The target is an AlpA family transcriptional regulator from Alcanivorax.

Target sequence: MNTRLIAAPLSVCAGEAPKPLTGLTMLSAKDLAEELGIGVSTLWAWVDCNGKHFIPEFPQPIRLGGNCTRWRAQDVADYLAGVMGGDHAD

Starting nanobody, numbered sequentially along the chain: EVQLVESGGGLVQPGRSLTLSCAASGFTVSSSMMGWYRQAPGKQRELVAAIVFGYTIYADSVKGRFTISRDNAKNSIYLQMNSLRPEDTALYYCARISLSSPSFADVWGQGTQVTVSS

Predicted complex (target, then binder):
């Protein structure tokens, strides 16, 4: 008799589907951490939904294939605008 | 030594234009998040415009009238202010943006006064 396949639970910290690639600048973890003035380990701690330093509002990275993980620069800019009290979408 | 020096402020009539300049030394603006803040008398300092990862951010009150730009060869940023209003009267500061710092800036200029009065 067939056994039903049970898919492993996926992480619940990703709240939205991957956005379509729209030709915007993509940032590596190293470049993004350098631009933000933080350590690379700090950046990863902010997106780890199981960690105590998790920031739910901070944008999640996108996998582009293989071991290539990037942030959309637009998503980070939008987050920074909200934190600093500005809004570049105005 | 890290330094920002603003210039270009002055007294202008409503509806006129003014360009502020900010020259940076001791670091490279092309690899930094940079912004303009302003503080009117009796009010809190507020972000006016910023360049972050090649994107521009504007306060609602200045969108469409002000334009921030960067000249990497001159290690400088600018604020083009068009259609100036009396409400734009403030001390304008150039700043290097850093999330780990108070008010999200770790380097400030001395400020340049802009006064819009008829």
């Amino acid at each position: 008799m067939n056994t039903r396949l049970i898919a492993a639970p996926l992480s619940v910290c990703a709240g939205e589907a991957p956005k379509p690639l729209t030709g915007l600048t993509m940032l590596s973890a190293k470049d993004l951490a350098e631009e933000l003035g933080i350590g690379v380990s700090t950046l990863w701690a902010w997106v780890d939904c199981n960690g105590k330093h998790f920031i739910p509002e901070f944008p999640q990275p996108i996998r582009l294939g293989g071991n290539c993980t990037r942030w959309r620069a637009q998503d980070v800019a939008d987050y920074l605008a909200g934190v600093m009290g500005g809004d570049h979408a105005d | 030594e890290v330094q920002l020096v603003e210039s270009g402020g002055g007294l202008v009539q409503p509806g006129r234009s003014l360009t502020l300049s900010c020259a940076a030394s001791g670091f490279t603006v092309s690899s930094s998040m940079m912004g303009w803040y302003r503080q009117a008398p009796g009010k809190q300092r507020e972000l006016v415009a910023a360049i972050v990862f090649g994107y521009t951010i504007y306060a609602d009150s200045v969108k469409g009238r002000f334009t921030i730009s960067r000249d990497n060869a001159k290690n400088s940023i600018y604020l083009q202010m068009n259609s100036l209003r009396p409400e734009d009267t403030a001390l304008y500061y150039c700043a290097r943006i850093s999330l780990s710092s108070p008010s999200f800036a770790d380097v400030w200029g001395q400020g340049t006064q802009v006064t819009v009065s008829s």

All structures and binding effects here are model predictions, so experiments might show something different.

Step 1. What happens when the binder takes S31T in CDR1 and F53W in CDR2?

Result: Predicted binding is about the same. Threonine adds a methyl group and tryptophan enlarges an aromatic side chain, but the nanobody has no reliable placement on the target before or after. The starting sequence remains the template, the best design so far and the basis for the next step.

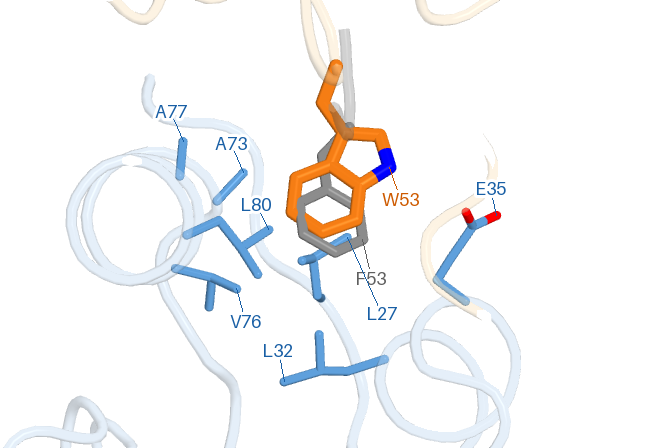
F53W is shown with target L27, L32, E35, A73 and V76, with the old side chain gray, the new one orange and the target's residues blue. Dashes in these pictures mark polar contacts in a single prediction; the text counts only contacts that most of the models share.

Step 2. How does the binder fare with I97W and F104W in CDR3?

Result: It is predicted to bind more weakly. Both positions stay hydrophobic and gain bulk. Neither this variant nor the template settles into a dependable pose, so there are no contacts to explain the decline.

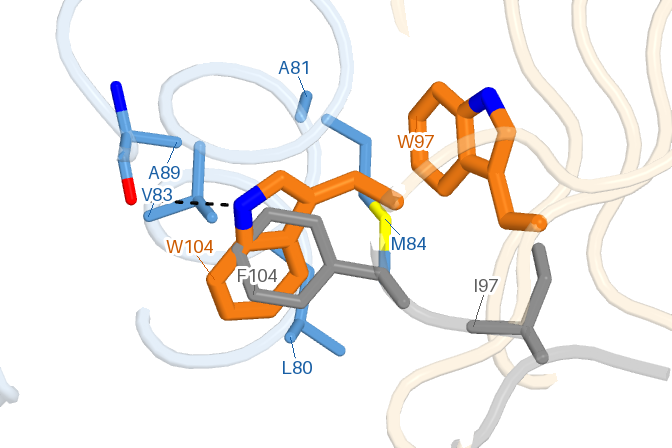
I97W and F104W appear with target L80, A81, V83 and M84.

Step 3. What do Y55E and Y58N do in CDR2?

Result: The pair is predicted to be damaging. Two aromatic rings give way to an acid and a small amide. The binding arrangement remains uncertain, and so does the cause.

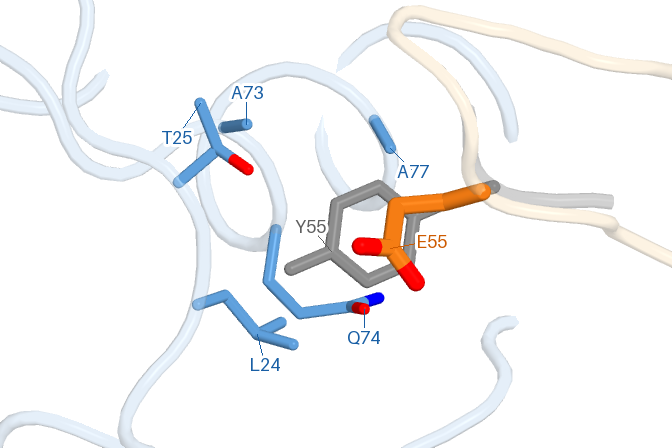
Y55E is drawn with target T25, A73, Q74 and A77.

Step 4. What is the effect of V52I and I57G, also in CDR2?

Result: Predicted binding is weaker. One side chain grows by a carbon and the other disappears, still without a defined interface to interpret. The starting sequence stays the template.

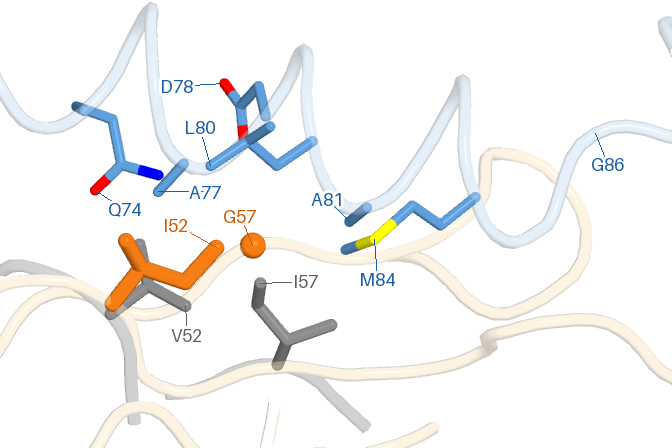
V52I and I57G are shown with target A77, L80, A81 and M84.

Step 5. What follows from S31K and S32R in CDR1?

Result: The binder is predicted to bind much more tightly, and it now adopts a defined pose. Its R32 hydrogen-bonds to the backbone of target E34 and E35 and rests against E35, while its K31 brushes both glutamates.

Long, positive side chains plausibly suit this acidic stretch of helix better than short serines do. R32 makes the closer contact, but the gain cannot be assigned to either substitution alone. Both enter the template.

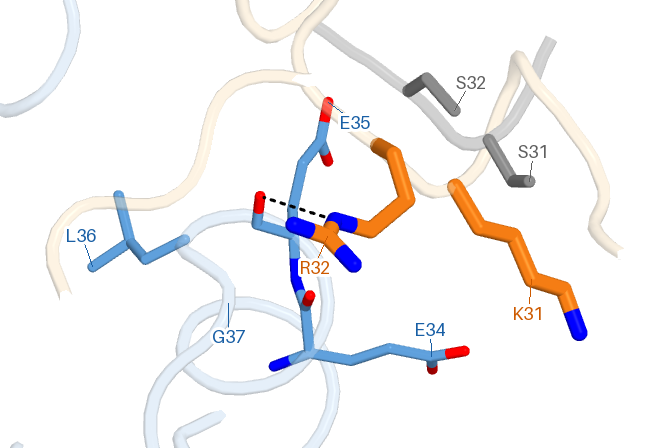
S31K and S32R appear with target E34, E35, L36 and G37.

Step 6. How do A50T and G54K in CDR2 affect the interaction?

Result: The modelled interaction gets stronger. Neither original residue has a steady target contact. T50 likewise has none, and K54 only grazes target T25.

The larger changes lie elsewhere. Binder M33 gains a backbone-to-backbone hydrogen bond with target E35, binder V52 packs against that same glutamate, and binder S98 settles against target G37. Meanwhile, binder R32 loses its bond and packing with E35, and M33 leaves target L36. The benefit may therefore come from a shift in how the loops sit. Both substitutions join the template.

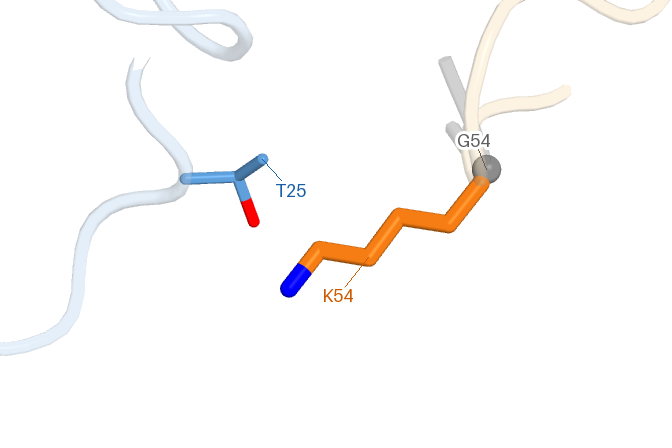
G54K is drawn with target T25.

Step 7. What happens with Y55I in CDR2 and L99I in CDR3?

Result: Predicted binding is far weaker. In the template, Y55 lies against target A73, Q74 and A77 and hydrogen-bonds to Q74. Binder L99 packs against target L36, W46 and L80 and shares a backbone hydrogen bond with L36.

The variant has no reliable pose. Isoleucine lacks tyrosine's ring and hydroxyl, and it branches closer to the backbone than leucine, so either substitution could disturb the fit.

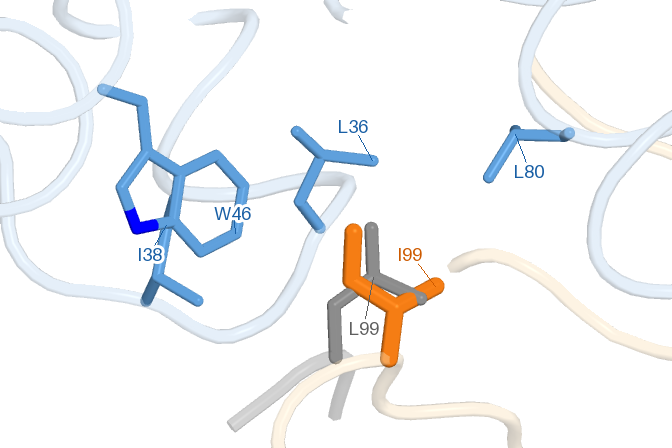
L99I is shown with target L36, I38, W46 and L80.

Step 8. How does the template respond to R32K in CDR1 and L99K in CDR3?

Result: The pair is predicted to be severely damaging. The template's R32 packs against target E34 and hydrogen-bonds to its backbone, but the variant cannot be placed with confidence. At binder position 32, lysine keeps the charge while losing arginine's broad hydrogen-bonding group. At 99 it brings a charge to a hydrophobic patch, which is probably costly.

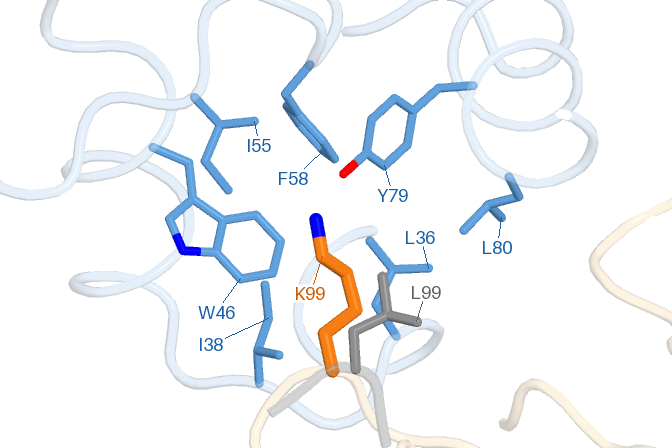
L99K, laid onto the template's pose, appears with target L36, I38, W46 and L80.

Step 9. What comes of F53L in CDR2 with S100G in CDR3?

Result: The modelled interaction gets weaker. Binder F53 nestles among target L27, L32, E35, A73 and V76. Leucine keeps the backbone hydrogen bond to E35 and part of the packing, but no longer reaches L32 or V76, suggesting that the ring fills this site better.

Binder S100 only skims target G37 and I38, and glycine skims just I38, though it may also loosen the loop. Binder M33 regains contact with target L36 without offsetting the loss.

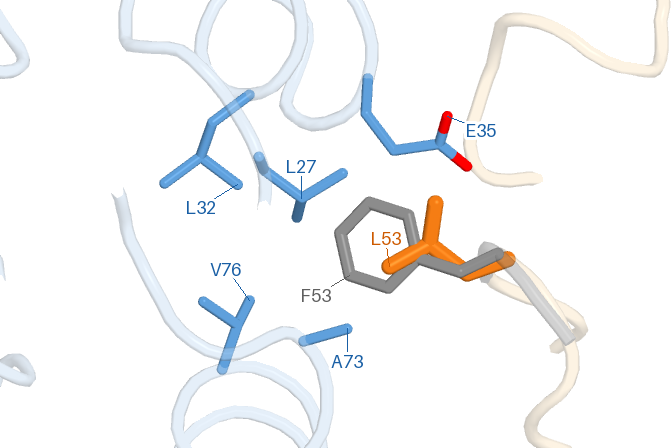
F53L is drawn with target L27, L32, E35, A73 and V76.

Step 10. What if L99I in CDR3 is paired with V52A in CDR2?

Result: This variant is predicted to bind more weakly. Binder V52 packs against target E35 and L80, whereas alanine hardly reaches E35. Binder I99 retains leucine's packing partners and backbone bond, and M33 picks up target L36.

Lost packing at position 52 is the likelier cause. Because the pose survives L99I here, Y55I also becomes the stronger suspect in step 7.

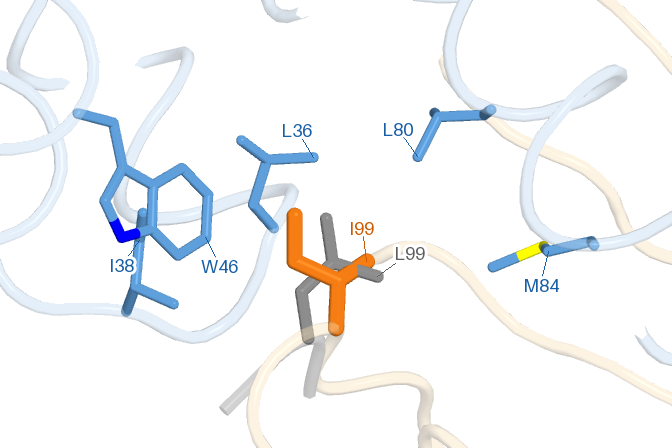
L99I appears with target L36, I38, W46, L80 and M84.

Step 11. What do R32L in CDR1 and F53R in CDR2 do together?

Result: Predicted binding is much weaker, and no dependable pose remains. Leucine's side chain cannot reproduce the hydrogen bond from binder R32 to target E34. Arginine at binder position 53 puts a charge where phenylalanine meets mostly nonpolar residues. Either mismatch could contribute.

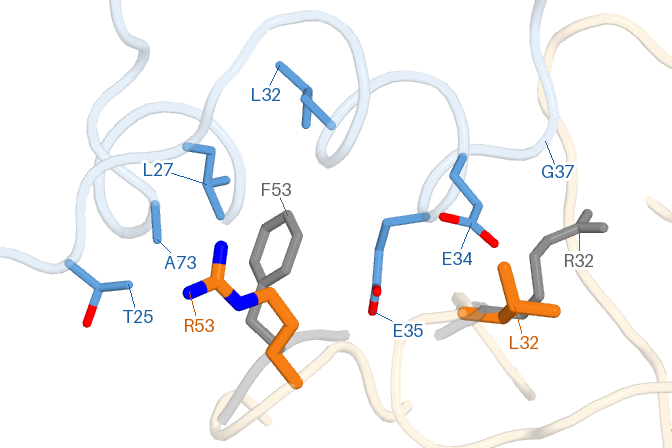
R32L and F53R, laid onto the template's pose, are shown with target L27, L32, E34, E35 and A73.

Step 12. How does the binder fare with R32S in CDR1 and I57F in CDR2?

Result: It is predicted to bind far more weakly, and its placement becomes uncertain. Serine lacks the reach and charge that arginine offers target E34. Binder I57 sits against target L80 and A81, a helix surface where a rigid, larger ring may fit poorly.

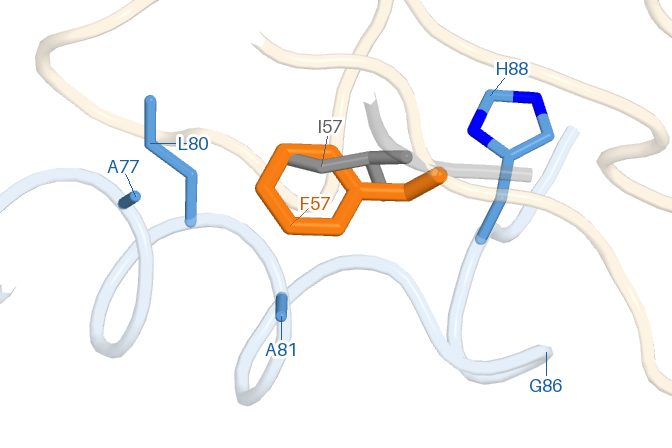
I57F is drawn with target A77, L80, A81 and G86.

Step 13. What is the effect of S98N and S100I in CDR3?

Result: The modelled interaction gets much weaker. Like serine, binder N98 packs against target G37 and hydrogen-bonds to its backbone. Binder I100 turns a glancing contact into packing with target I38 and W46, and binder M33 gains target L36.

The visible loss is between binder F53 and target L32, which hardly explains so large a decline. Added contacts need not improve predicted binding.

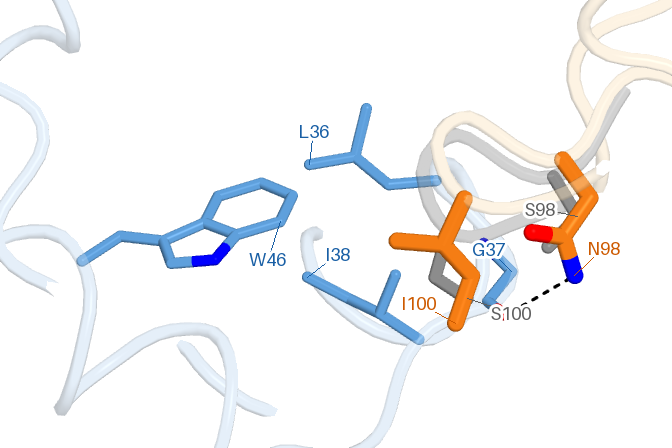
S98N and S100I appear with target L36, G37, I38 and W46.

Step 14. What happens when R32S in CDR1 comes with S100A in CDR3?

Result: The combination is predicted to be highly damaging, leaving no well-defined pose. Binder S100 has only light contact with target G37 and I38, so losing the arginine's hold on target E34 seems the likelier cause. An effect of alanine on the loop cannot be excluded.

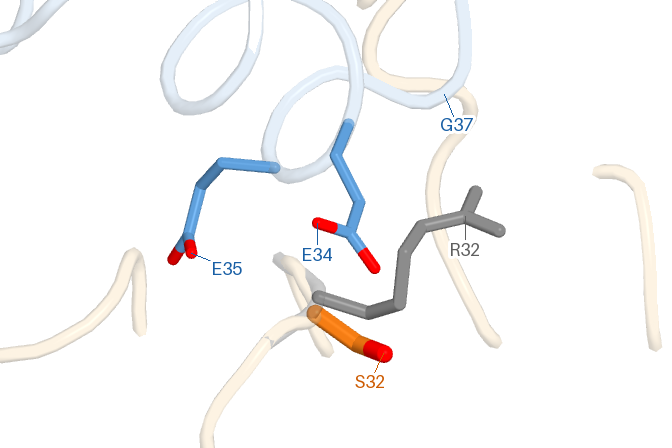
R32S, laid onto the template's pose, is shown with target E34, E35 and G37.

Step 15. What follows from Y55W in CDR2 and F104R in CDR3?

Result: Predicted binding is far weaker, and the nanobody loses its clear placement. The template's F104 lies against target V83 and M84, nonpolar partners that probably suit arginine poorly. Tryptophan keeps binder position 55 aromatic, but its different shape and lack of a hydroxyl may disrupt the contact with target Q74.

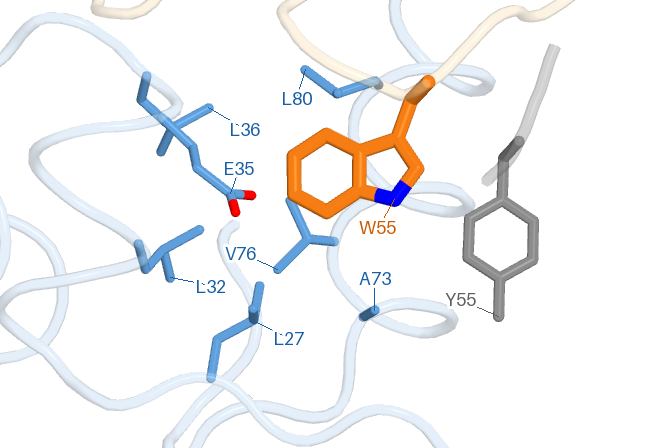
Y55W is drawn with target L27, L32, E35, A73 and V76.

Step 16. How does the template respond to S98N and L99F in CDR3?

Result: The variant is predicted to bind much more weakly. Binder N98 keeps the contacts with target G37, and F99 keeps the backbone bond to target L36. The ring still packs against target L36 and L80 but trades W46 for M84, while binder F104 loses target V83.

The larger ring may unsettle the neighbouring packing. However, S98N also appears in the steep decline of step 13, so it may carry a cost that its contacts do not reveal.

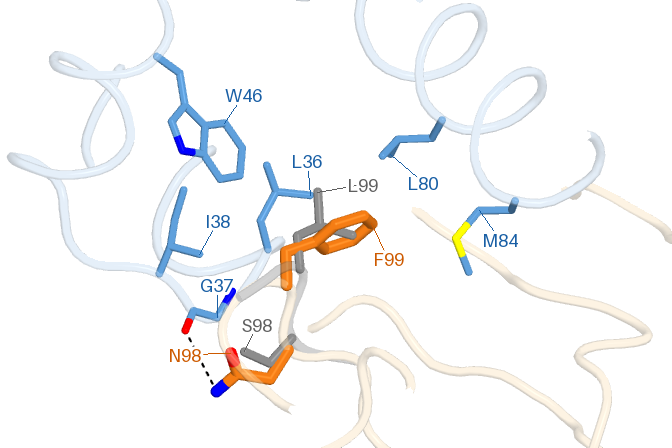
S98N and L99F appear with target L36, G37, W46, L80 and M84.

The best design overall is the template from step 6, carrying S31K, S32R, A50T and G54K. It is predicted to bind much more tightly than the starting nanobody, with moderate confidence in the modelled interface.

Final sequence: EVQLVESGGGLVQPGRSLTLSCAASGFTVSKRMMGWYRQAPGKQRELVATIVFKYTIYADSVKGRFTISRDNAKNSIYLQMNSLRPEDTALYYCARISLSSPSFADVWGQGTQVTVSS

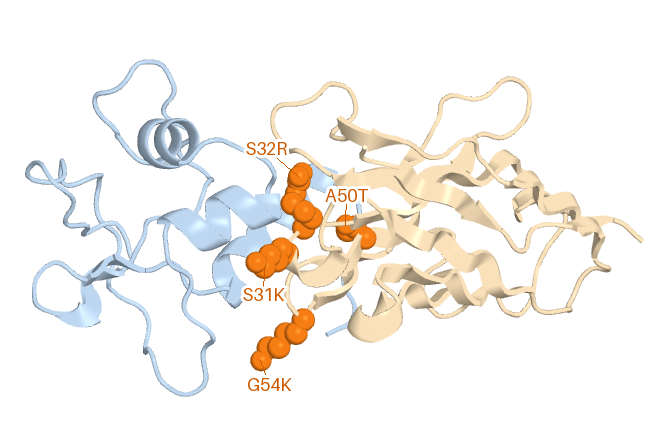
The whole final complex shows the target in pale blue and the binder in pale orange, with side chains that differ from the start as orange spheres.

For this target, the predictions favor long, positive side chains at binder positions 31 and 32, beside the acidic pair of target E34 and E35. Every variant that replaces R32 loses its pose, even with lysine, although each also carries a second substitution. Hydrogen bonds from binder M33, L99 and S98 to the backbone of target E35, L36 and G37, respectively, extend this attachment. Binder T50 and K54 are favored as a pair despite little direct contact.

The rest of the modelled interface mainly calls for hydrophobic side chains of the right size. The favored binder has F53 against target L27, L32 and V76, Y55 along target A73, Q74 and A77, and V52 and I57 against target L80. In CDR3, it has L99 against target L36, W46 and L80, with I97 and F104 against target M84 and small serines at 98 and 100.

With the caution that all substitutions come in pairs, the predictions argue against placing charge at binder positions 53, 99 or 104, shrinking 52 or 53, replacing R32 or Y55, and adding bulk at 57 or 98 through 100.